Target: DUF1845 domain-containing protein from Zoogloea

Target sequence: MDQHDGFARPEIRPPDRTLRGTCITRTVDLANPRLIGVWKWNFEEASCRLYAVCVYAPNVLRDAYPLEELQHLKDCVAQQAHKVEKMIDWTRAQLDAAGLNSGEPGRVEPLSADIRTPLASAYVDLFVRADLAIQLLDALWLQGELTDAGHAERTGAMRRAPLSVLGGIQRAHAQCRERIEALYRQRDAGPQ

Starting minibinder sequence: SRSEELLQFLRDMLEEFQDLYKEVFGQYEEAMKSDPKRAAFLKSMLGIINNYIMKTKRKIAEG

Backbone model:
Amino acid sequence: MDQHDGFARPEIRPPDRTLRGTCITRTVDLANPRLIGVWKWNFEEASCRLYAVCVYAPNVLRDAYPLEELQHLKDCVAQQAHKVEKMIDWTRAQLDAAGLNSGEPGRVEPLSADIRTPLASAYVDLFVRADLAIQLLDALWLQGELTDAGHAERTGAMRRAPLSVLGGIQRAHAQCRERIEALYRQRDAGPQ
Amino acid sequence: SRSEELLQFLRDMLEEFQDLYKEVFGQYEEAMKSDPKRAAFLKSMLGIINNYIMKTKRKIAEG
Repeated sequence: MDQHDGFARPEIRPPDRTLRGTCITRTVDLANPRLIGVWKWNFEEASCRLYAVCVYAPNVLRDAYPLEELQHLKDCVAQQAHKVEKMIDWTRAQLDAAGLNSGEPGRVEPLSADIRTPLASAYVDLFVRADLAIQLLDALWLQGELTDAGHAERTGAMRRAPLSVLGGIQRAHAQCRERIEALYRQRDAGPQ
Repeated sequence: SRSEELLQFLRDMLEEFQDLYKEVFGQYEEAMKSDPKRAAFLKSMLGIINNYIMKTKRKIAEG
């Protein structure tokens, strides 16, 4: 059994050679310890699954590629991004109305991402924006304008946004894998 | 220690996945009232989130 069962690699994957399509490296700074943790344990796998869904599976499946599943994933990413941006906007409005500053993040950790798909870039942006939302919520809370319960609820929602997208990526990947496996079974059954 | 930090991270992740499950379950219950396609999608997501919960619990138990 694989040592990382909770975050196990896909059963069907692209060749183990480096994914050689166009790759842009981004470096981002994150401050929130739980978001940093989610990234370190999941981002590389998620990015590989996004490549499998967005690049590899269309080339293998062609007309059998599940376009609806890709659209569900895009919608999931867009929905979570919208939720995070609304929280940023709301929190900034609260700070401005109270005449408060946004404070400073404590320790940040630089993280590196190899971007091979537009959705991987959007996923990176989701982490960066969720981290900012939490920083602003902390500032509001520390300055007495947000209850403990309101702070916990709102920061929790921001921490969960990348996990919701992770689930969406896994769902889309599983749908593509199922169809690829069915294709291989047809080949292996051979002609009668 | 490093082992203790990993276990605390896994417990934190378990909590986050459990909270996500509750959030999505509430959305699923609402969708069942009038949006069967969305309800089916959310049920699928609940299954995936549960798989992450169970795998995280297993890793915590392995200590």

The structures, and whether each change strengthened, weakened or preserved binding, were computed rather than measured.

## Mutant 1: E16W and M45P

In the E16W/M45P mutant, the binder's predicted hold on the target was far weaker than that of the starting design, the first parent. In the parent, Glu16 on helix 1 formed salt bridges with the target's Arg34 and Arg159, while Met45 on helix 2 lay against the target's Gly167, Gly168 and Arg171. The mutant could not be placed reliably on the target. Tryptophan may have been too bulky for the site, and proline tends to break helices, but the effects could not be separated. Neither change was kept.

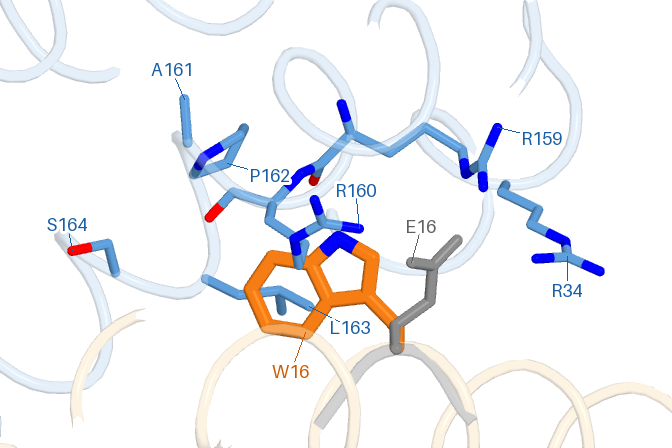
E16W laid onto the parent's pose near target Arg34, Arg159, Arg160 and Leu163, with the old side chain in gray, the new one in orange and target residues in blue. In every panel, a dashed line is a polar contact in that particular model; a bond that most other predictions lack is treated as absent in the text.

## Mutant 2: E16W and F41T

The short version for E16W with F41T: likely much worse binding. Along with Glu16, the binder gave up Phe41, a helix 2 ring that had rested against the target's His72 and Arg171. No dependable bound structure emerged. Threonine was probably too short to cover the same surface, although the tryptophan shared with the previous mutant might have been enough to cause the drop. The parent stayed as it was.

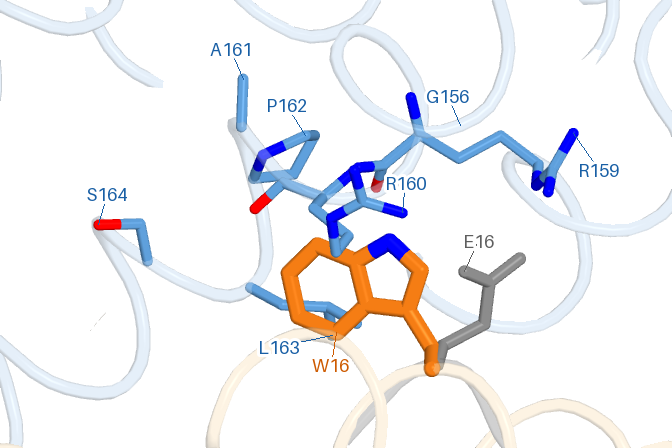
E16W overlaid on the parent's pose, with target Gly156 and Arg159 through Ser164.

## Mutant 3: E16V

With E16V, the computed affinity of the binder for the target fell sharply. This time Glu16 was replaced alone, and the binder's position again became uncertain. Valine is small, so excess bulk could not account for this loss. Its short, branched, nonpolar side chain probably lacked both the reach and the polar tip to engage the target's Arg34 and Arg159. Glu16 was retained.

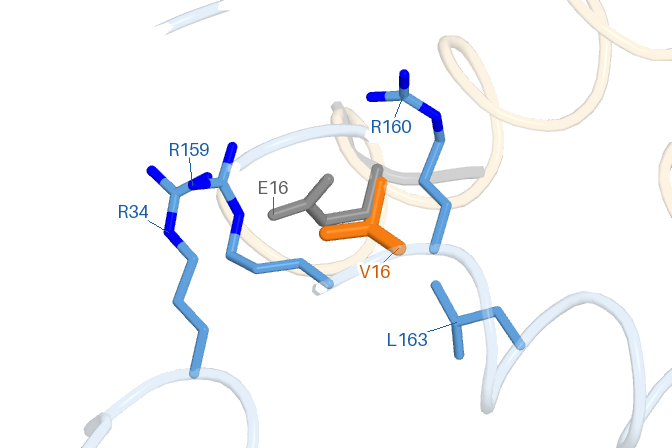
E16V superimposed on the parent's pose beside target Arg34, Arg159, Arg160 and Leu163.

## Mutant 4: L6Q

The L6Q change was predicted to leave the binder better able to bind the target. Leu6, early in binder helix 1, had only grazed the target's Trp41, and Gln6 made no consistent contact with the target, so the contacts did not explain the gain. Glutamine suits helices and may simply have been more comfortable than leucine at the edge of the interface. This mutant became the parent.

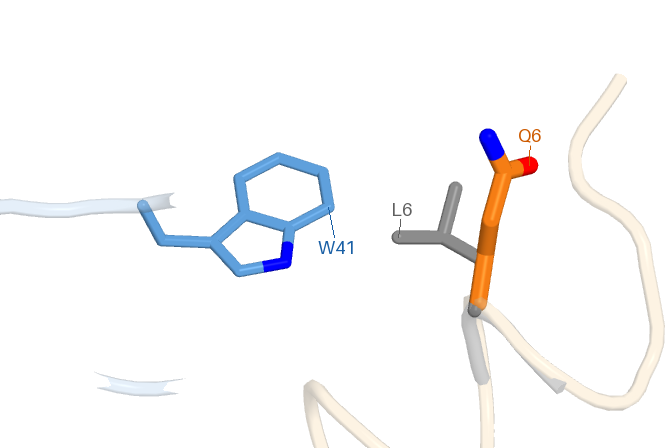
L6Q shown with target Trp41.

## Mutant 5: E16K

E16K seemed to diminish predicted affinity severely. The binder's glutamate had paired with the target's Arg34 and Arg159, whereas the lysine mutant had no well-defined placement. Lysine has ample reach, but it would bring a positive charge up to these arginines, and repulsion was a plausible cause of the loss. The change was dropped.

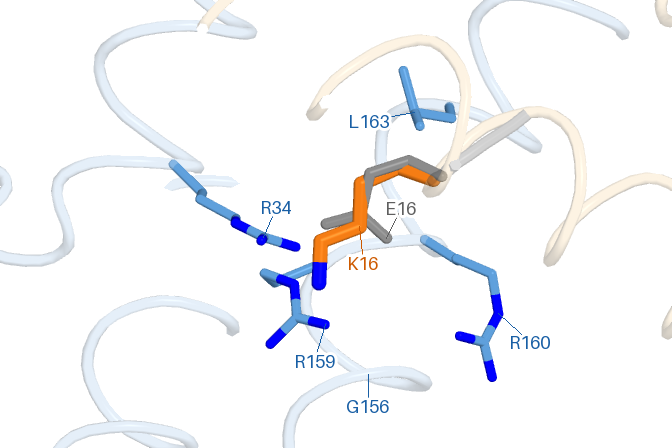
E16K laid onto the parent's pose among target Arg34, Gly156, Arg159, Arg160 and Leu163.

## Mutant 6: F17E

Per the model, F17E probably lowered affinity for the target by a wide margin. Phe17 on binder helix 1 had made a hydrophobic contact with the target's Leu163, and Glu17 found no lasting partner. A carboxylate is costly to remove from water, and a leucine surface offers nothing in return, which likely explained the result. The parent kept Phe17.

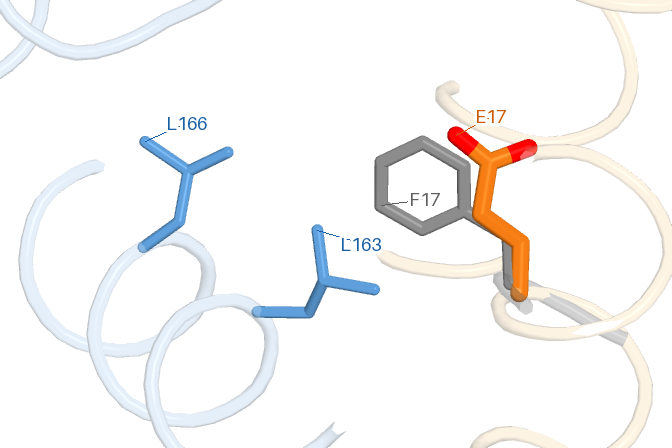
F17E beside target Leu163 and Leu166.

## Mutant 7: E16Y

In the E16Y mutant, the binder's modelled grip on the target was much weaker. With the Glu16 salt bridges to target Arg34 and Arg159 removed, the complex could not be modelled with confidence. Tyrosine can form hydrogen bonds, but its hydroxyl sits at the end of a large, rigid ring that perhaps could not fit where the slender glutamate had. The parent was unchanged.

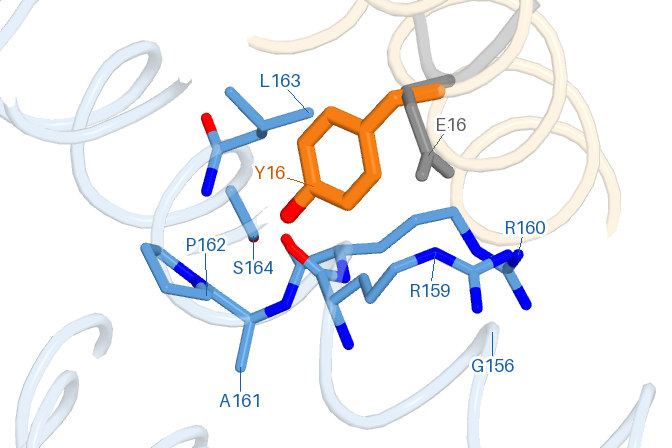
E16Y overlaid on the parent's pose near target Gly156, Arg159, Arg160, Leu163 and Ser164.

## Mutant 8: F41Y

For F41Y, the prediction in short was better binding. Tyr41 on binder helix 2 lay against the target's His72 and Arg171, just as phenylalanine had, and elsewhere the binder's Phe17 gained a contact with target Leu166. The change preserved the aromatic ring and added a hydroxyl that may have suited these polar neighbours, although no new hydrogen bond appeared. F41Y joined L6Q in the parent.

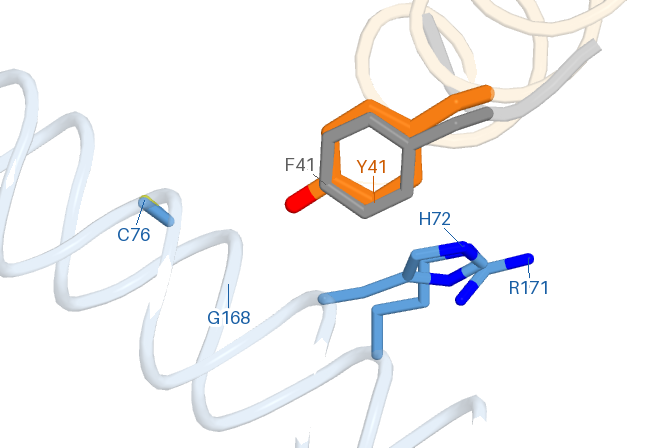
F41Y with target His72, Cys76, Gly168 and Arg171.

## Mutant 9: F17L and Y52N

With F17L and Y52N together, the binder's predicted affinity rose. On helix 1, Leu17 kept the contact with target Leu163 but not the one with Leu166. On helix 2, Tyr52 had also leaned on target Leu166, whereas Asn52 formed a hydrogen bond with target Gln170.

Other contacts shifted too. The binder's Met13 reached target Leu163, and its Ile48 reached target Gly167. Less favorably, binder Phe9 lost touch with target Trp41, and binder Lys55 came close to the like-charged target Arg49. The smaller side chains may have let the helices settle more snugly, but neither change was tested alone, so neither could take the credit. Both were carried forward.

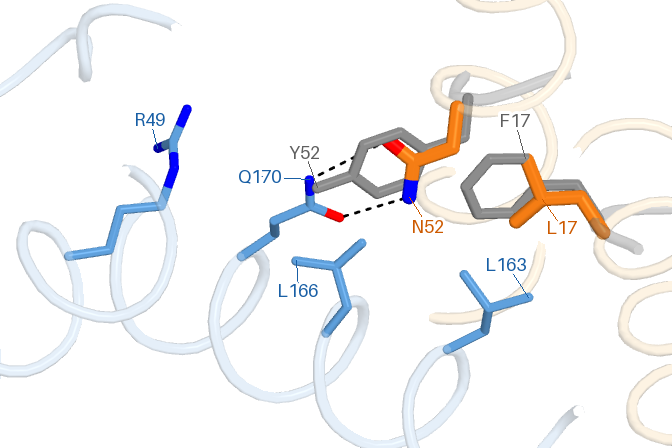
F17L and Y52N with target Arg49, Leu163, Leu166 and Gln170.

## Mutant 10: I48K

The I48K change was expected to leave the binder far less able to bind the target. Ile48 on helix 2 had covered the target's Gly167, Gln170 and Arg171, and Lys48 kept only the latter two. Binder Ser44 gained packing against target Arg171, while binder Glu16 lost its packing against target Arg34. Lysine probably fitted the flat glycine surface less well than isoleucine, and it also put a positive charge near an arginine. Ile48 stayed.

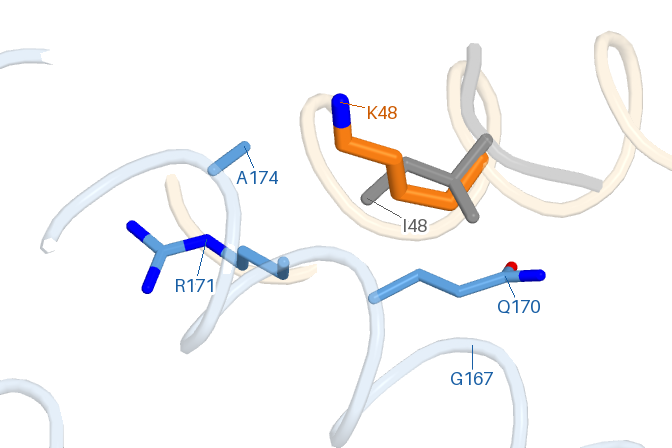
I48K near target Gly167, Gln170, Arg171 and Ala174.

## Mutant 11: E23W

E23W appeared to cut the computed affinity greatly. Glu23 on binder helix 1 had formed salt bridges with the target's Lys83 and Arg160. Trp23 made no stable contact in their place, and a new contact between binder Phe9 and target Pro33 evidently did not compensate. The likely cause was the loss of a negative charge facing this basic patch. The change was not kept.

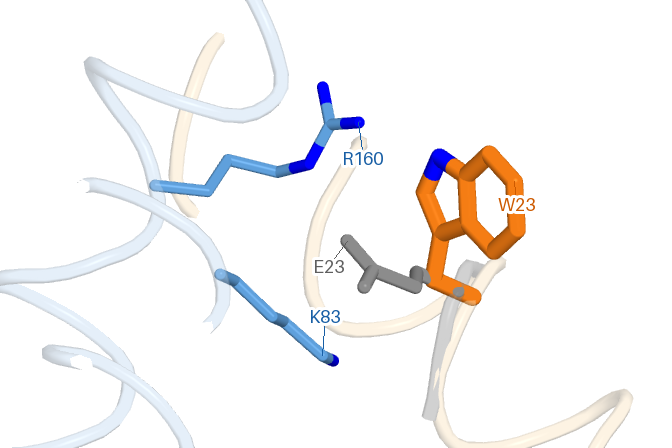
E23W beside target Lys83 and Arg160.

## Mutant 12: F9Q

According to the model, F9Q probably boosted affinity for the target. In the parent, Phe9 on helix 1 rested only on the target's Gly37. Gln9 preserved that contact and added a hydrogen bond to target Trp41, and the binder's Gln6 now settled against the same tryptophan. The amide offered a polar interaction that the phenyl ring could not, which plausibly explained the gain. This mutant became the parent.

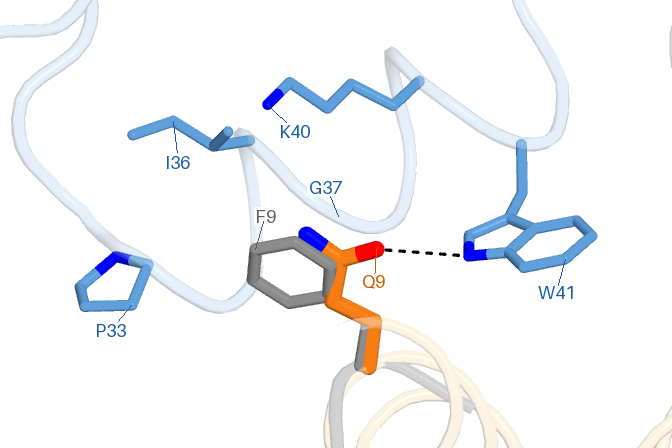
F9Q with target Pro33, Ile36, Gly37, Lys40 and Trp41.

## Mutant 13: L17W

In the L17W mutant, the binder's predicted hold on the target was essentially unchanged. Trp17 touched target Leu163, as leucine had, and extended to Leu166, while the binder's Lys59 lost its contact with target Trp41. Taken with the earlier changes at this position, the result suggested that hydrophobic character mattered more than size. The parent kept Leu17.

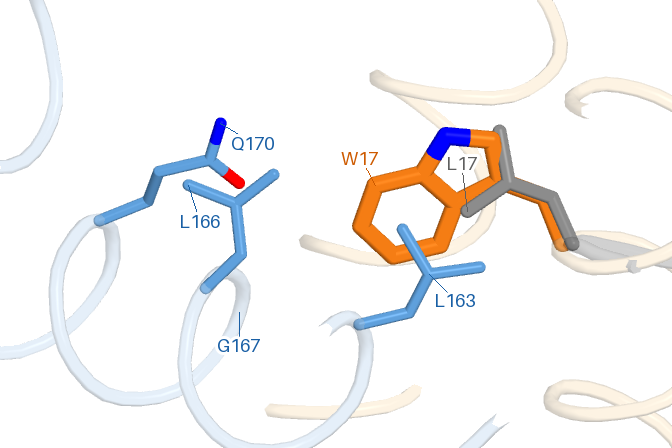
L17W near target Leu163, Leu166, Gly167 and Gln170.

## Mutant 14: E16Q

The short version for E16Q: likely no real change in predicted binding. The binder's Gln16 lost the salt bridges to target Arg34 and Arg159, but it still lay against both and formed a hydrogen bond with Arg159. A negative charge therefore seemed dispensable here. Glutamine shares glutamate's shape and its ability to accept a hydrogen bond, a combination that tryptophan, valine, lysine and tyrosine all lack. Glu16 remained in the parent.

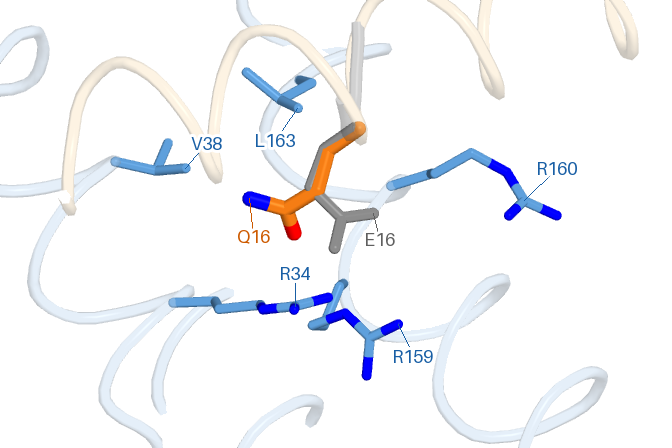
E16Q among target Arg34, Val38, Arg159, Arg160 and Leu163.

## Mutant 15: L20W and M45Y

With L20W and M45Y, the modelled affinity of the binder fell. Trp20 on helix 1 met the same target residues as leucine had: Arg160, Leu163 and Ser164. Tyr45 on helix 2 stayed on target Gly167 and formed a hydrogen bond to the backbone of target Ser164, but gave up methionine's contacts with Gly168 and Arg171. Binder Glu23 also lost its salt bridge to target Lys83, and binder Tyr41 parted from target His72. The larger rings may have nudged this end of the binder out of place, though the share of each was unknown. Neither change was kept.

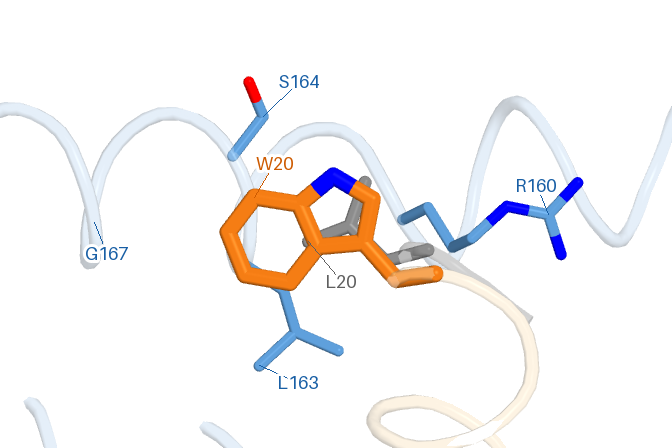
L20W with target Arg160, Leu163, Ser164 and Gly167.

## The final design

The best design overall was mutant 12, which carried L6Q, F9Q, F17L, F41Y and Y52N. It was predicted to bind far better than the starting design, and its interface was modelled with confidence.

Final sequence: SRSEEQLQQLRDMLEELQDLYKEVFGQYEEAMKSDPKRAAYLKSMLGIINNNIMKTKRKIAEG

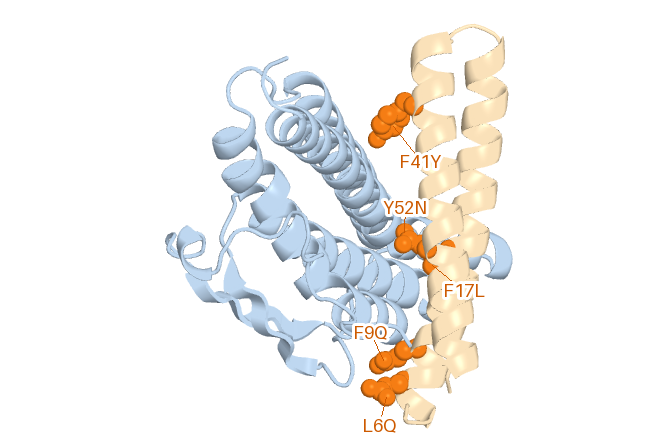
The whole final complex, with the target in pale blue, the binder in pale orange and the side chains that differ from the start as orange spheres.

## What this target wants from a binder

Along binder helix 1, the predictions favored polar side chains facing the target's basic residues and hydrophobic ones facing its Leu163. Position 16 called for glutamate or glutamine against target Arg34 and Arg159, and the binder's Asp12 and Glu15, which were never varied, also paired with Arg34. Glutamate at position 23 was strongly preferred to tryptophan opposite target Lys83 and Arg160. The binder's Met13, Leu17 and Leu20 covered target Leu163, with tryptophan doing about as well as leucine at 17. Near target Trp41, glutamine was favored at binder positions 6 and 9.

On helix 2, the favored designs kept the nonpolar Met45 and Ile48 over the surface around target Gly167. Tyrosine was preferred to phenylalanine at position 41, against target His72 and Arg171. The binder's Asn52, which bonded to target Gln170, was supported only in combination with Leu17.

The predictions argued most clearly against a bulky aromatic, short nonpolar or positive side chain at binder position 16, an acid at 17, tryptophan at 23 and lysine at 48. M45P, F41T, L20W and M45Y appeared only in unfavorable pairs, so the case for avoiding each was less certain.